Student: The target is Syntaxin 6/10/61 N-terminal domain-containing protein, from Protostomia.

Target sequence: MSLEDPFFVVKDEIVKAIANNKTLFERWNQYQDPSSLPSKEDIEWTTSELRKGLRSIEWDLEDLEETVGILLSCASLCDFVNGFEICRR

Starting minibinder: MLSEEAIEEAMELMDSLERELDEALERGDPEALAEVVRRAKEGFADFLRRNGFLPGSRRRRAA

Structure prediction before any mutation:
Amino acid sequence: MSLEDPFFVVKDEIVKAIANNKTLFERWNQYQDPSSLPSKEDIEWTTSELRKGLRSIEWDLEDLEETVGILLSCASLCDFVNGFEICRR
Amino acid sequence: MLSEEAIEEAMELMDSLERELDEALERGDPEALAEVVRRAKEGFADFLRRNGFLPGSRRRRAA
Repeated sequence: MSLEDPFFVVKDEIVKAIANNKTLFERWNQYQDPSSLPSKEDIEWTTSELRKGLRSIEWDLEDLEETVGILLSCASLCDFVNGFEICRR
Repeated sequence: MLSEEAIEEAMELMDSLERELDEALERGDPEALAEVVRRAKEGFADFLRRNGFLPGSRRRRAA
């Protein structure tokens, strides 16, 4: 058995992608203020980056679903999902 | 082009995913974890499709 689990790798990618998209959303909200005077290019760039991040999260969720399927296959052998601990040795 | 409502929906999807993942992990329930992931995947896919982000989507022309 291994302490390393691809679930943590994918989850970290998702958390990072969420943080990046939140930053882009905050920038997009600033463009709603008329005093900011956003260019059309700034709005389009931000929207494109949000789209890429959301698509990346959706793809990562497919990978995450696969890793959870592996955990379900192993769950009856040990109770390692509690904190992602490997079965007690 | 994303509307204000669509962006708020996307933020809610991301916030819910983060929260629900942490809650399922805290419980140590692999079936709850699988449900969270499946629901989030469906939610993101549906959102992307409805907002025209998936390349395979086809728009029907009016008349």

The structures here are computer models, so every effect on binding is a prediction rather than a measurement.

The first step edits the binder with A10->E and G28->P. A10, in helix 1, touches target L54, while G28 lies in a loop away from the target. What happens?

Tutor: The design ranks worse, so the start remains the incumbent. E10 reaches target F25 as well as L54, and P28 makes no lasting contact. A charge between hydrophobic side chains is probably costly, though the proline could also strain the loop.

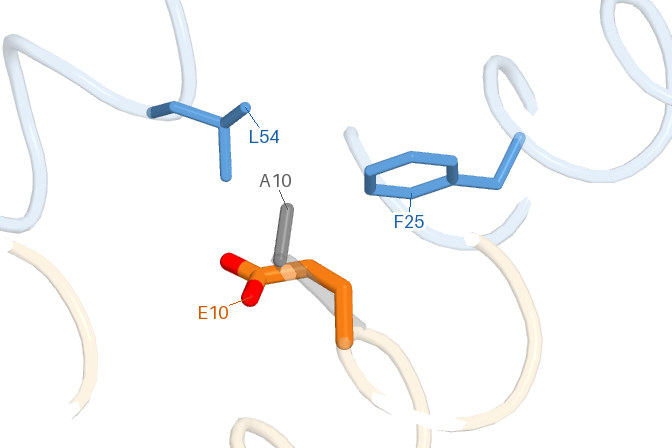
A10->E beside target F25 and L54, with the old side chain gray, the new one orange and target residues blue. Only one of the repeated predictions is pictured each time, with dashes for its possible hydrogen bonds; the description keeps to bonds found in a majority of the models.

Student: What about S3->T, I7->A and F53->W? S3 grazes target W28, I7 in helix 1 rests against F25 and W28, and loop residue F53 meets R51, with a backbone hydrogen bond to R55.

Tutor: This ranks better, and all three edits enter the incumbent. T3 and A7 keep their predecessors' partners. W53 retains its contacts and adds target T47 and L54. The larger ring plausibly covers more of that surface, but the step does not separate the contributions.

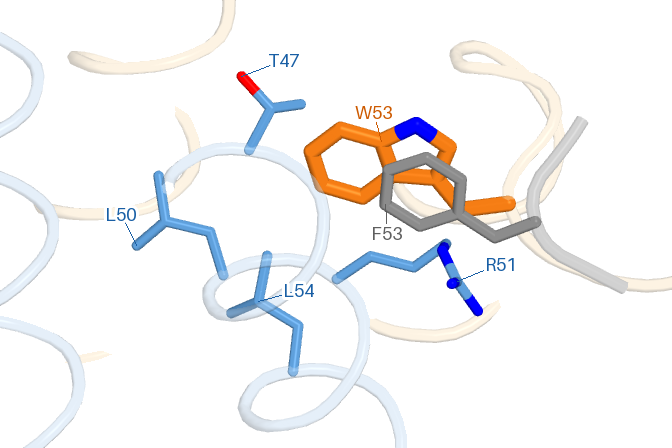
F53->W with target T47, L50, R51 and L54.

Student: Next come M11->Q, A45->V and W53->F. M11 lies against target K22 and F25, A45 in helix 2 against E58, and W53 against T47, R51 and L54.

Tutor: The ranking is about level, and the incumbent stays. Q11 keeps only F25, V45 still meets E58, and F53 keeps only R51. So the tryptophan's extra reach may not be essential, unless another edit offsets its loss.

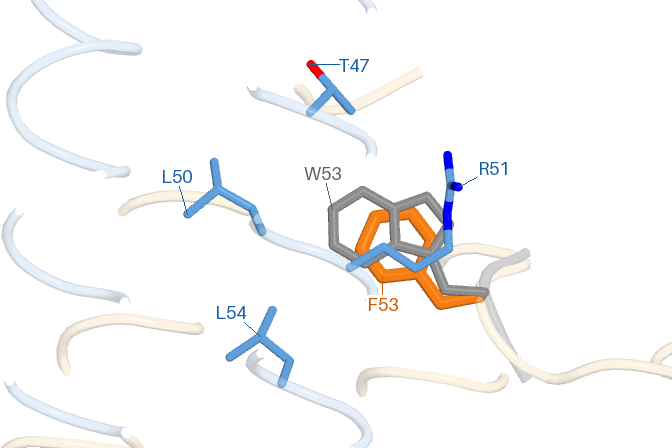
W53->F with target T47, L50, R51 and L54.

Student: How do P30->L and G56->A fare? P30, early in helix 2, touches target L72 and L77. G56, in helix 3, has no regular partner on the target.

Tutor: They rank better, and both are carried forward. L30 settles against target L71 and L72, a natural hydrophobic match. A56 stays off the target but may steady its helix, as alanine often does in place of glycine. Binder R61 also gains a salt bridge to target E62. Either edit could be responsible.

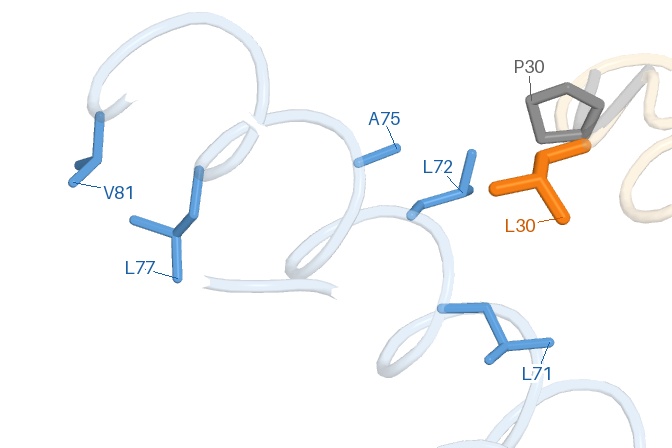
P30->L with target L71, L72, A75, L77 and V81.

Student: Then L2->E and F44->L? L2, in the opening loop, touches target W28. F44, in helix 2, spans L54, I57, E58 and L61.

Tutor: That pair ranks worse. E2 comes away from the target, and L44 keeps the other partners but no longer reaches L61. Both give up hydrophobic contact, which probably explains the decline.

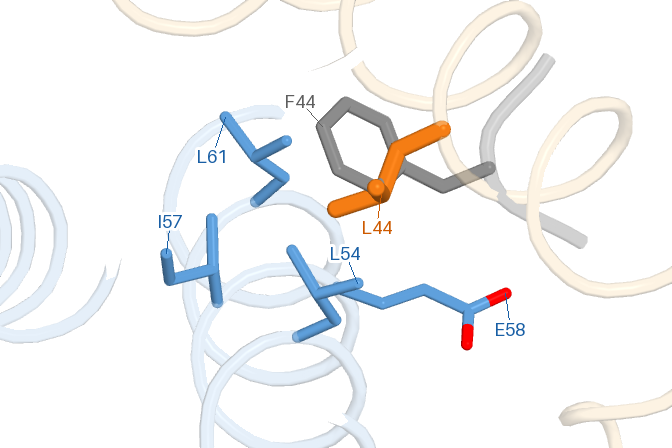
F44->L with target L54, I57, E58 and L61.

Student: Consider D22->E, F47->W and L48->E. D22 forms a salt bridge with target K11. In helix 2, F47 touches L54, and L48 lies across L54, R55 and E58.

Tutor: The result ranks worse than the incumbent. E22 keeps the salt bridge and W47 keeps L54, but E48 loses the leucine's packing and puts a negative charge near target E58. That repulsion is the likeliest cause, although it is not isolated.

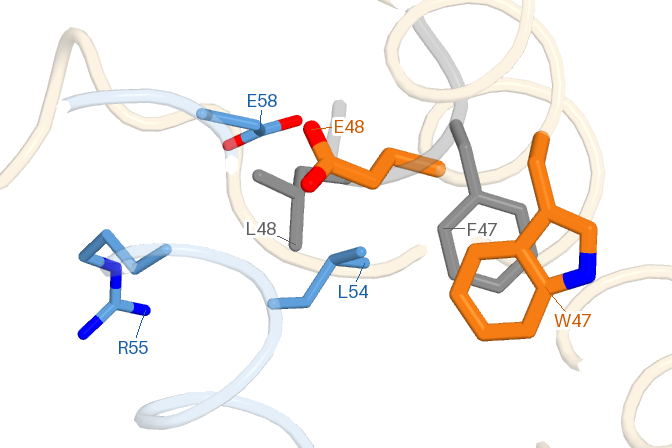
L48->E and F47->W with target L54, R55 and E58.

Student: What do L25->A, L30->V and W53->F do? L25, in helix 1, contacts target F7 and K11. L30 contacts L71 and L72, and W53 in this model contacts L50, R51 and L54.

Tutor: Together they rank worse. A25 loses F7 and only skims K11, V30 keeps both leucines, and F53 loses L50. Every side chain shrinks. Since W53->F was part of an earlier level step, I suspect the other edits more, especially the lost cover on target F7.

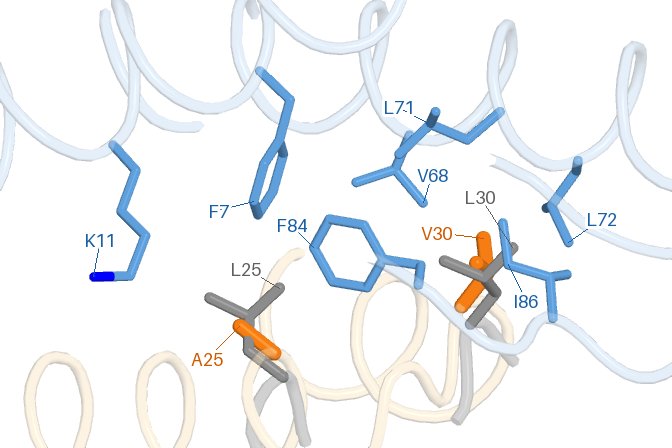
L30->V and L25->A with target F7, K11, V68, L71, L72, F84 and I86.

Student: And L17->F alone? L17, in helix 1, touches target L61.

Tutor: It ranks about the same and is not kept. F17 adds target I14 and I18, so there seems to be room for a ring. Meanwhile, the salt bridges from binder D22 and R61 disappear, perhaps cancelling the gain. Wider contact at one position need not improve the whole.

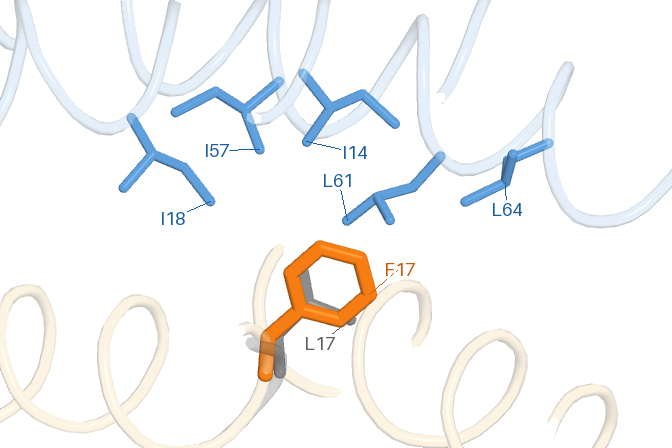
L17->F with target I14, I18, I57, L61 and L64.

Student: The next step pairs A10->F with P55->D. A10 sits against target F25 and L54, and loop residue P55 brushes R55.

Tutor: This one ranks far worse. F10 adds target N21, but binder M14 loses F25 and binder F44 loses E58. D55 forms no lasting contact, despite the nearby arginine. With A10->E, this suggests that position 10 has little room, though both came with loop edits that could matter.

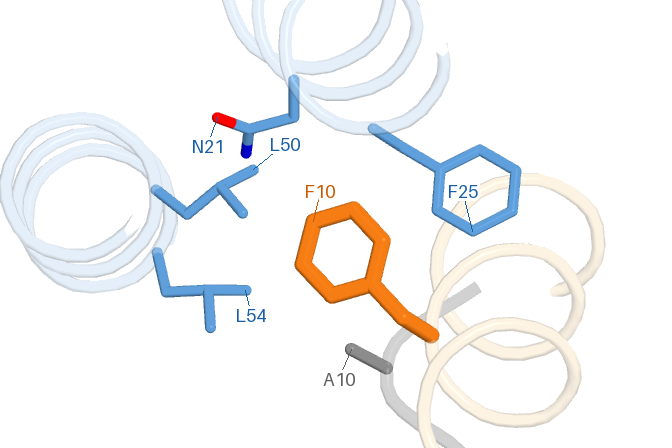
A10->F with target N21, F25, L50 and L54.

Student: What about N51->Q? N51 is in helix 2 and has no consistent contact with the target.

Tutor: It ranks better, and Q51 joins the incumbent. It stays off the target too, and binder D22 even loses its salt bridge to K11, so the contacts do not explain the gain. Glutamine generally suits helices better than asparagine, which may help the binder hold its shape.

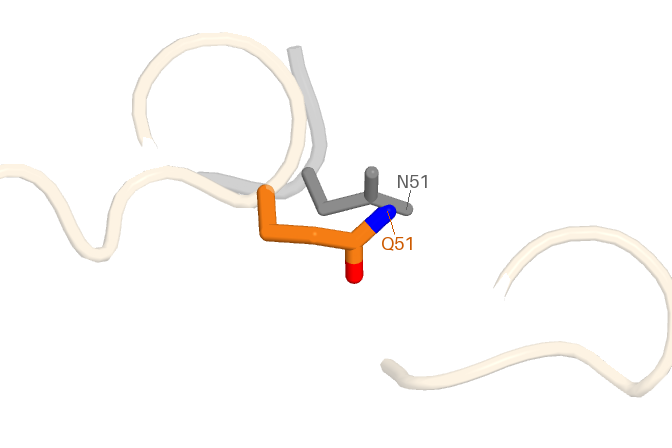
N51->Q, with no target residue close enough to be drawn.

Student: Now A7->L, where the alanine touches target F25 and W28?

Tutor: The leucine ranks worse. It keeps both aromatic partners and adds target L50, but binder A10 and M14 lose F25, and M14 also loses K22. The extra bulk probably shifts helix 1 on the target. That fits the earlier improvement that included I7->A, and this time the edit stands alone.

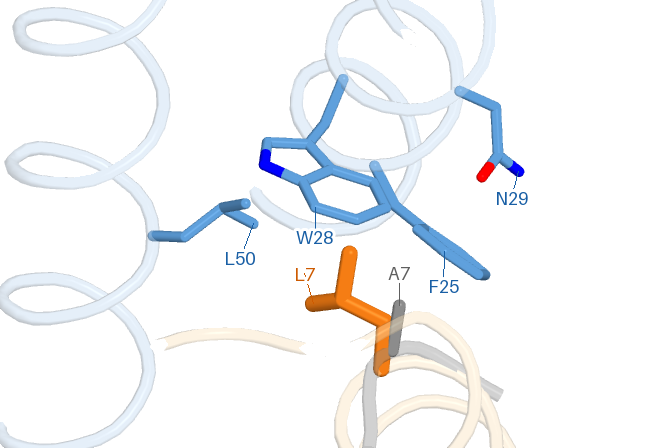
A7->L with target F25, W28, N29 and L50.

Student: Take M14->Q, L30->E and K41->Y. M14, in helix 1, touches target I18, N21, K22 and F25. L30 meets L71 and L72. K41, in helix 2, lies along L61, E62 and E65, forming a salt bridge with E65.

Tutor: The combination ranks worse. Q14 keeps I18 and hydrogen-bonds to N21 but loses K22 and F25. E30 only grazes L72. Y41 contacts E58, L61 and E62, without the salt bridge. Each edit sacrifices packing or charge pairing, so any of them could contribute.

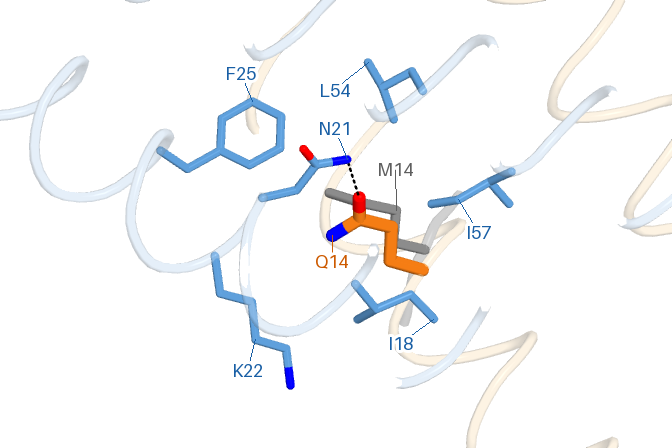
M14->Q with target I18, N21, K22, F25, L54 and I57.

Student: Does F47->Y change anything? F47 rests on target L54.

Tutor: The ranking hardly moves, and F47 stays. Y47 also rests on L54, so the ring presumably does the work while the hydroxyl adds little.

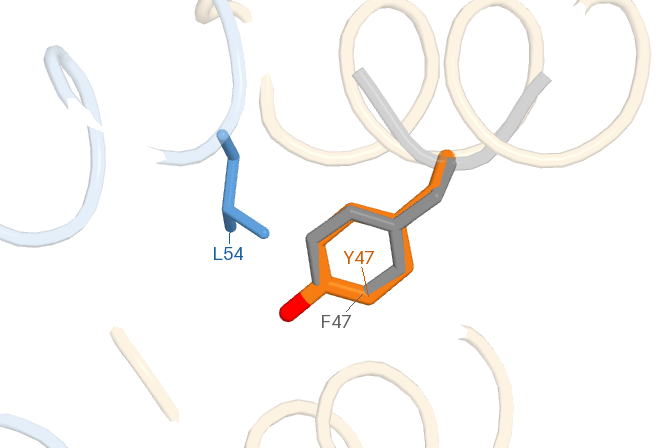
F47->Y beside target L54.

Student: How about T3->W with W53->Y? T3 lightly touches target W28, and W53 covers T47, R51 and L54.

Tutor: They rank worse. W3 lies against target W28, but binder L2 and E4 both lose that residue, and Y53 keeps only R51. The new tryptophan may displace useful neighbors. The smaller ring at 53 could contribute, though phenylalanine there has not always come with a decline.

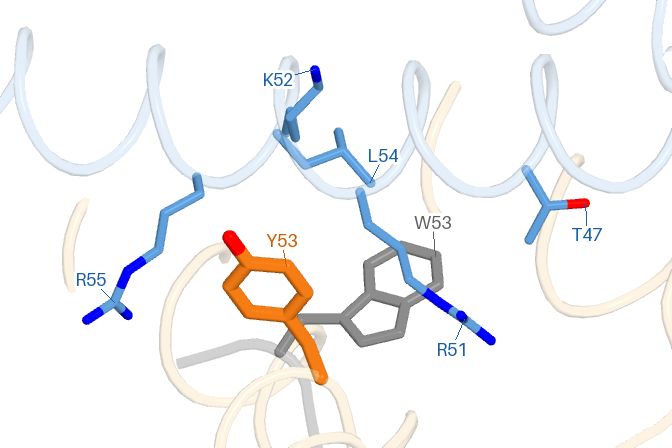
W53->Y with target T47, R51, K52, L54 and R55.

Student: Next are E4->A, L25->Q and L30->P. E4, in helix 1, contacts target W28 and Q32. L25 contacts F7, F8 and K11, and L30 contacts L71 and L72.

Tutor: Again the design ranks worse. A4 just brushes W28. Q25 keeps its neighbors and hydrogen-bonds to K11, while P30 trades L71 for F80. A polar amide may suit the target's phenylalanines poorly, but shortening residue 4 or undoing the leucine at 30 could matter as much.

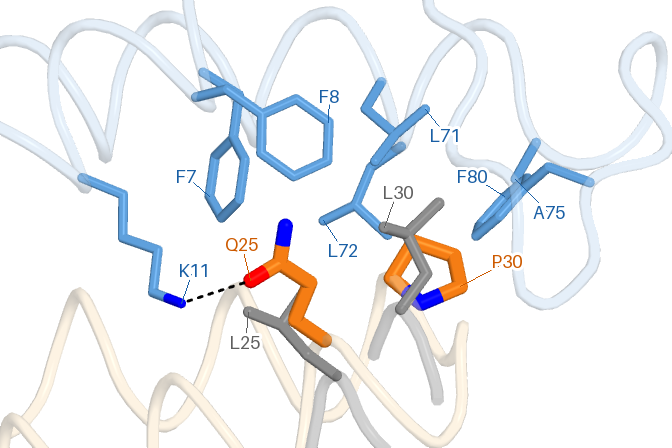
L25->Q and L30->P with target F7, F8, K11, L71, L72, A75 and F80.

Student: What follows from A34->E and L48->K? A34, in helix 2, touches target L72, and L48 spans L54, R55 and E58.

Tutor: A large drop: it ranks far worse. K48 forms a salt bridge with E58 but loses L54 and R55, and E34 brings a charge against V68 and L72. Binder E18 also loses its salt bridge to K22. Both charges at 48 have now appeared in designs that rank worse, suggesting that hydrophobic packing matters there, though E34 may share the blame.

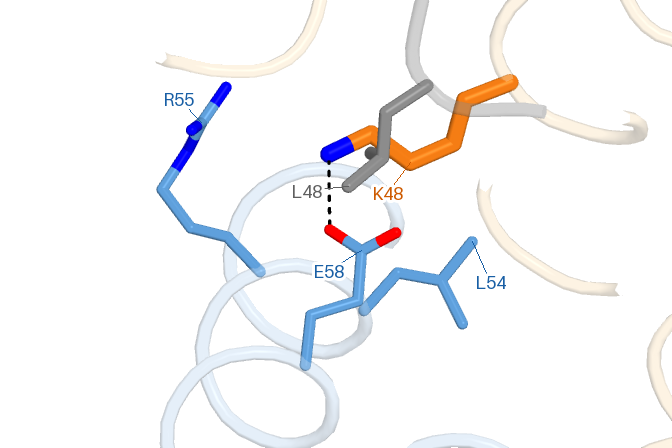
L48->K with target L54, R55 and E58.

Student: And D22->Q? In the incumbent, D22 makes only glancing contact with target K11.

Tutor: There is no real change in rank, so D22 remains. Q22 has no lasting target contact. The salt bridge to K11 comes and goes between models, and it appears dispensable.

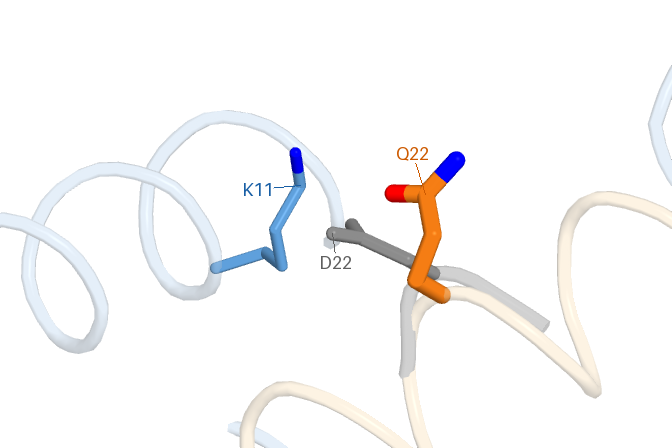
D22->Q near target K11.

Student: What about L17->E, E31->K and P55->I? L17 touches target I18 and L61, while E31 in helix 2 skims L72 and P55 skims R55.

Tutor: This ranks worse. E17 loses both hydrophobic partners, K31 still skims L72, and I55 comes away from the target. Since phenylalanine was tolerated at 17, a charge in that nonpolar patch is the leading suspect, though the other edits cannot be excluded.

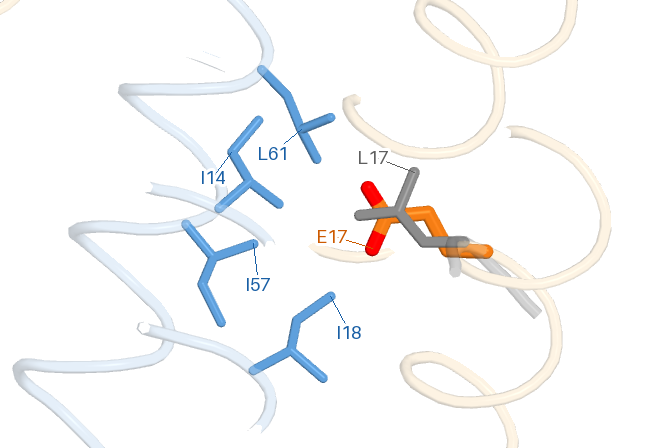
L17->E with target I14, I18, I57 and L61.

Student: Which design comes out best overall?

Tutor: The incumbent carrying S3->T, I7->A, P30->L, N51->Q, F53->W and G56->A. It ranks far better than the start, and its interface is predicted with confidence.

Final sequence: MLTEEAAEEAMELMDSLERELDEALERGDLEALAEVVRRAKEGFADFLRRQGWLPASRRRRAA

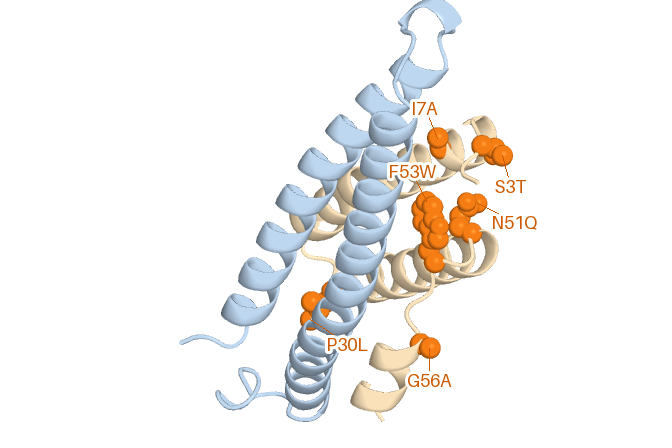
The whole final complex, with the target pale blue, the binder pale orange and side chains that differ from the start as orange spheres.

Student: So what does this target want from a binder?

Tutor: The predictions favor two helices presenting a largely hydrophobic face with carefully matched side-chain sizes. On helix 1, they favor small residues at 7 and 10, near target F25. Binder M14 covers target I18 through F25, a hydrophobic residue at 17 meets I18 and L61, and L25 covers F7 and F8.

On helix 2, they favor leucine at 30 against target L71 and L72, with F44 and L48 over the stretch from L54 to L61. Phenylalanine or tyrosine serves at 47, and the best design has tryptophan at loop position 53. Charges fit where they find partners, with binder D15 and E18 at target K22, and binder K41 at target E65. Helix-friendly residues off the interface, such as Q51, may help too.

The predictions argue against bulk at 7 and 10, against charges at 10, 17, 30, 34 and 48, and against trading hydrophobic packing for a new hydrogen bond or salt bridge. Most of that evidence comes from combined edits, so the overall pattern is firmer than the verdict on any one position.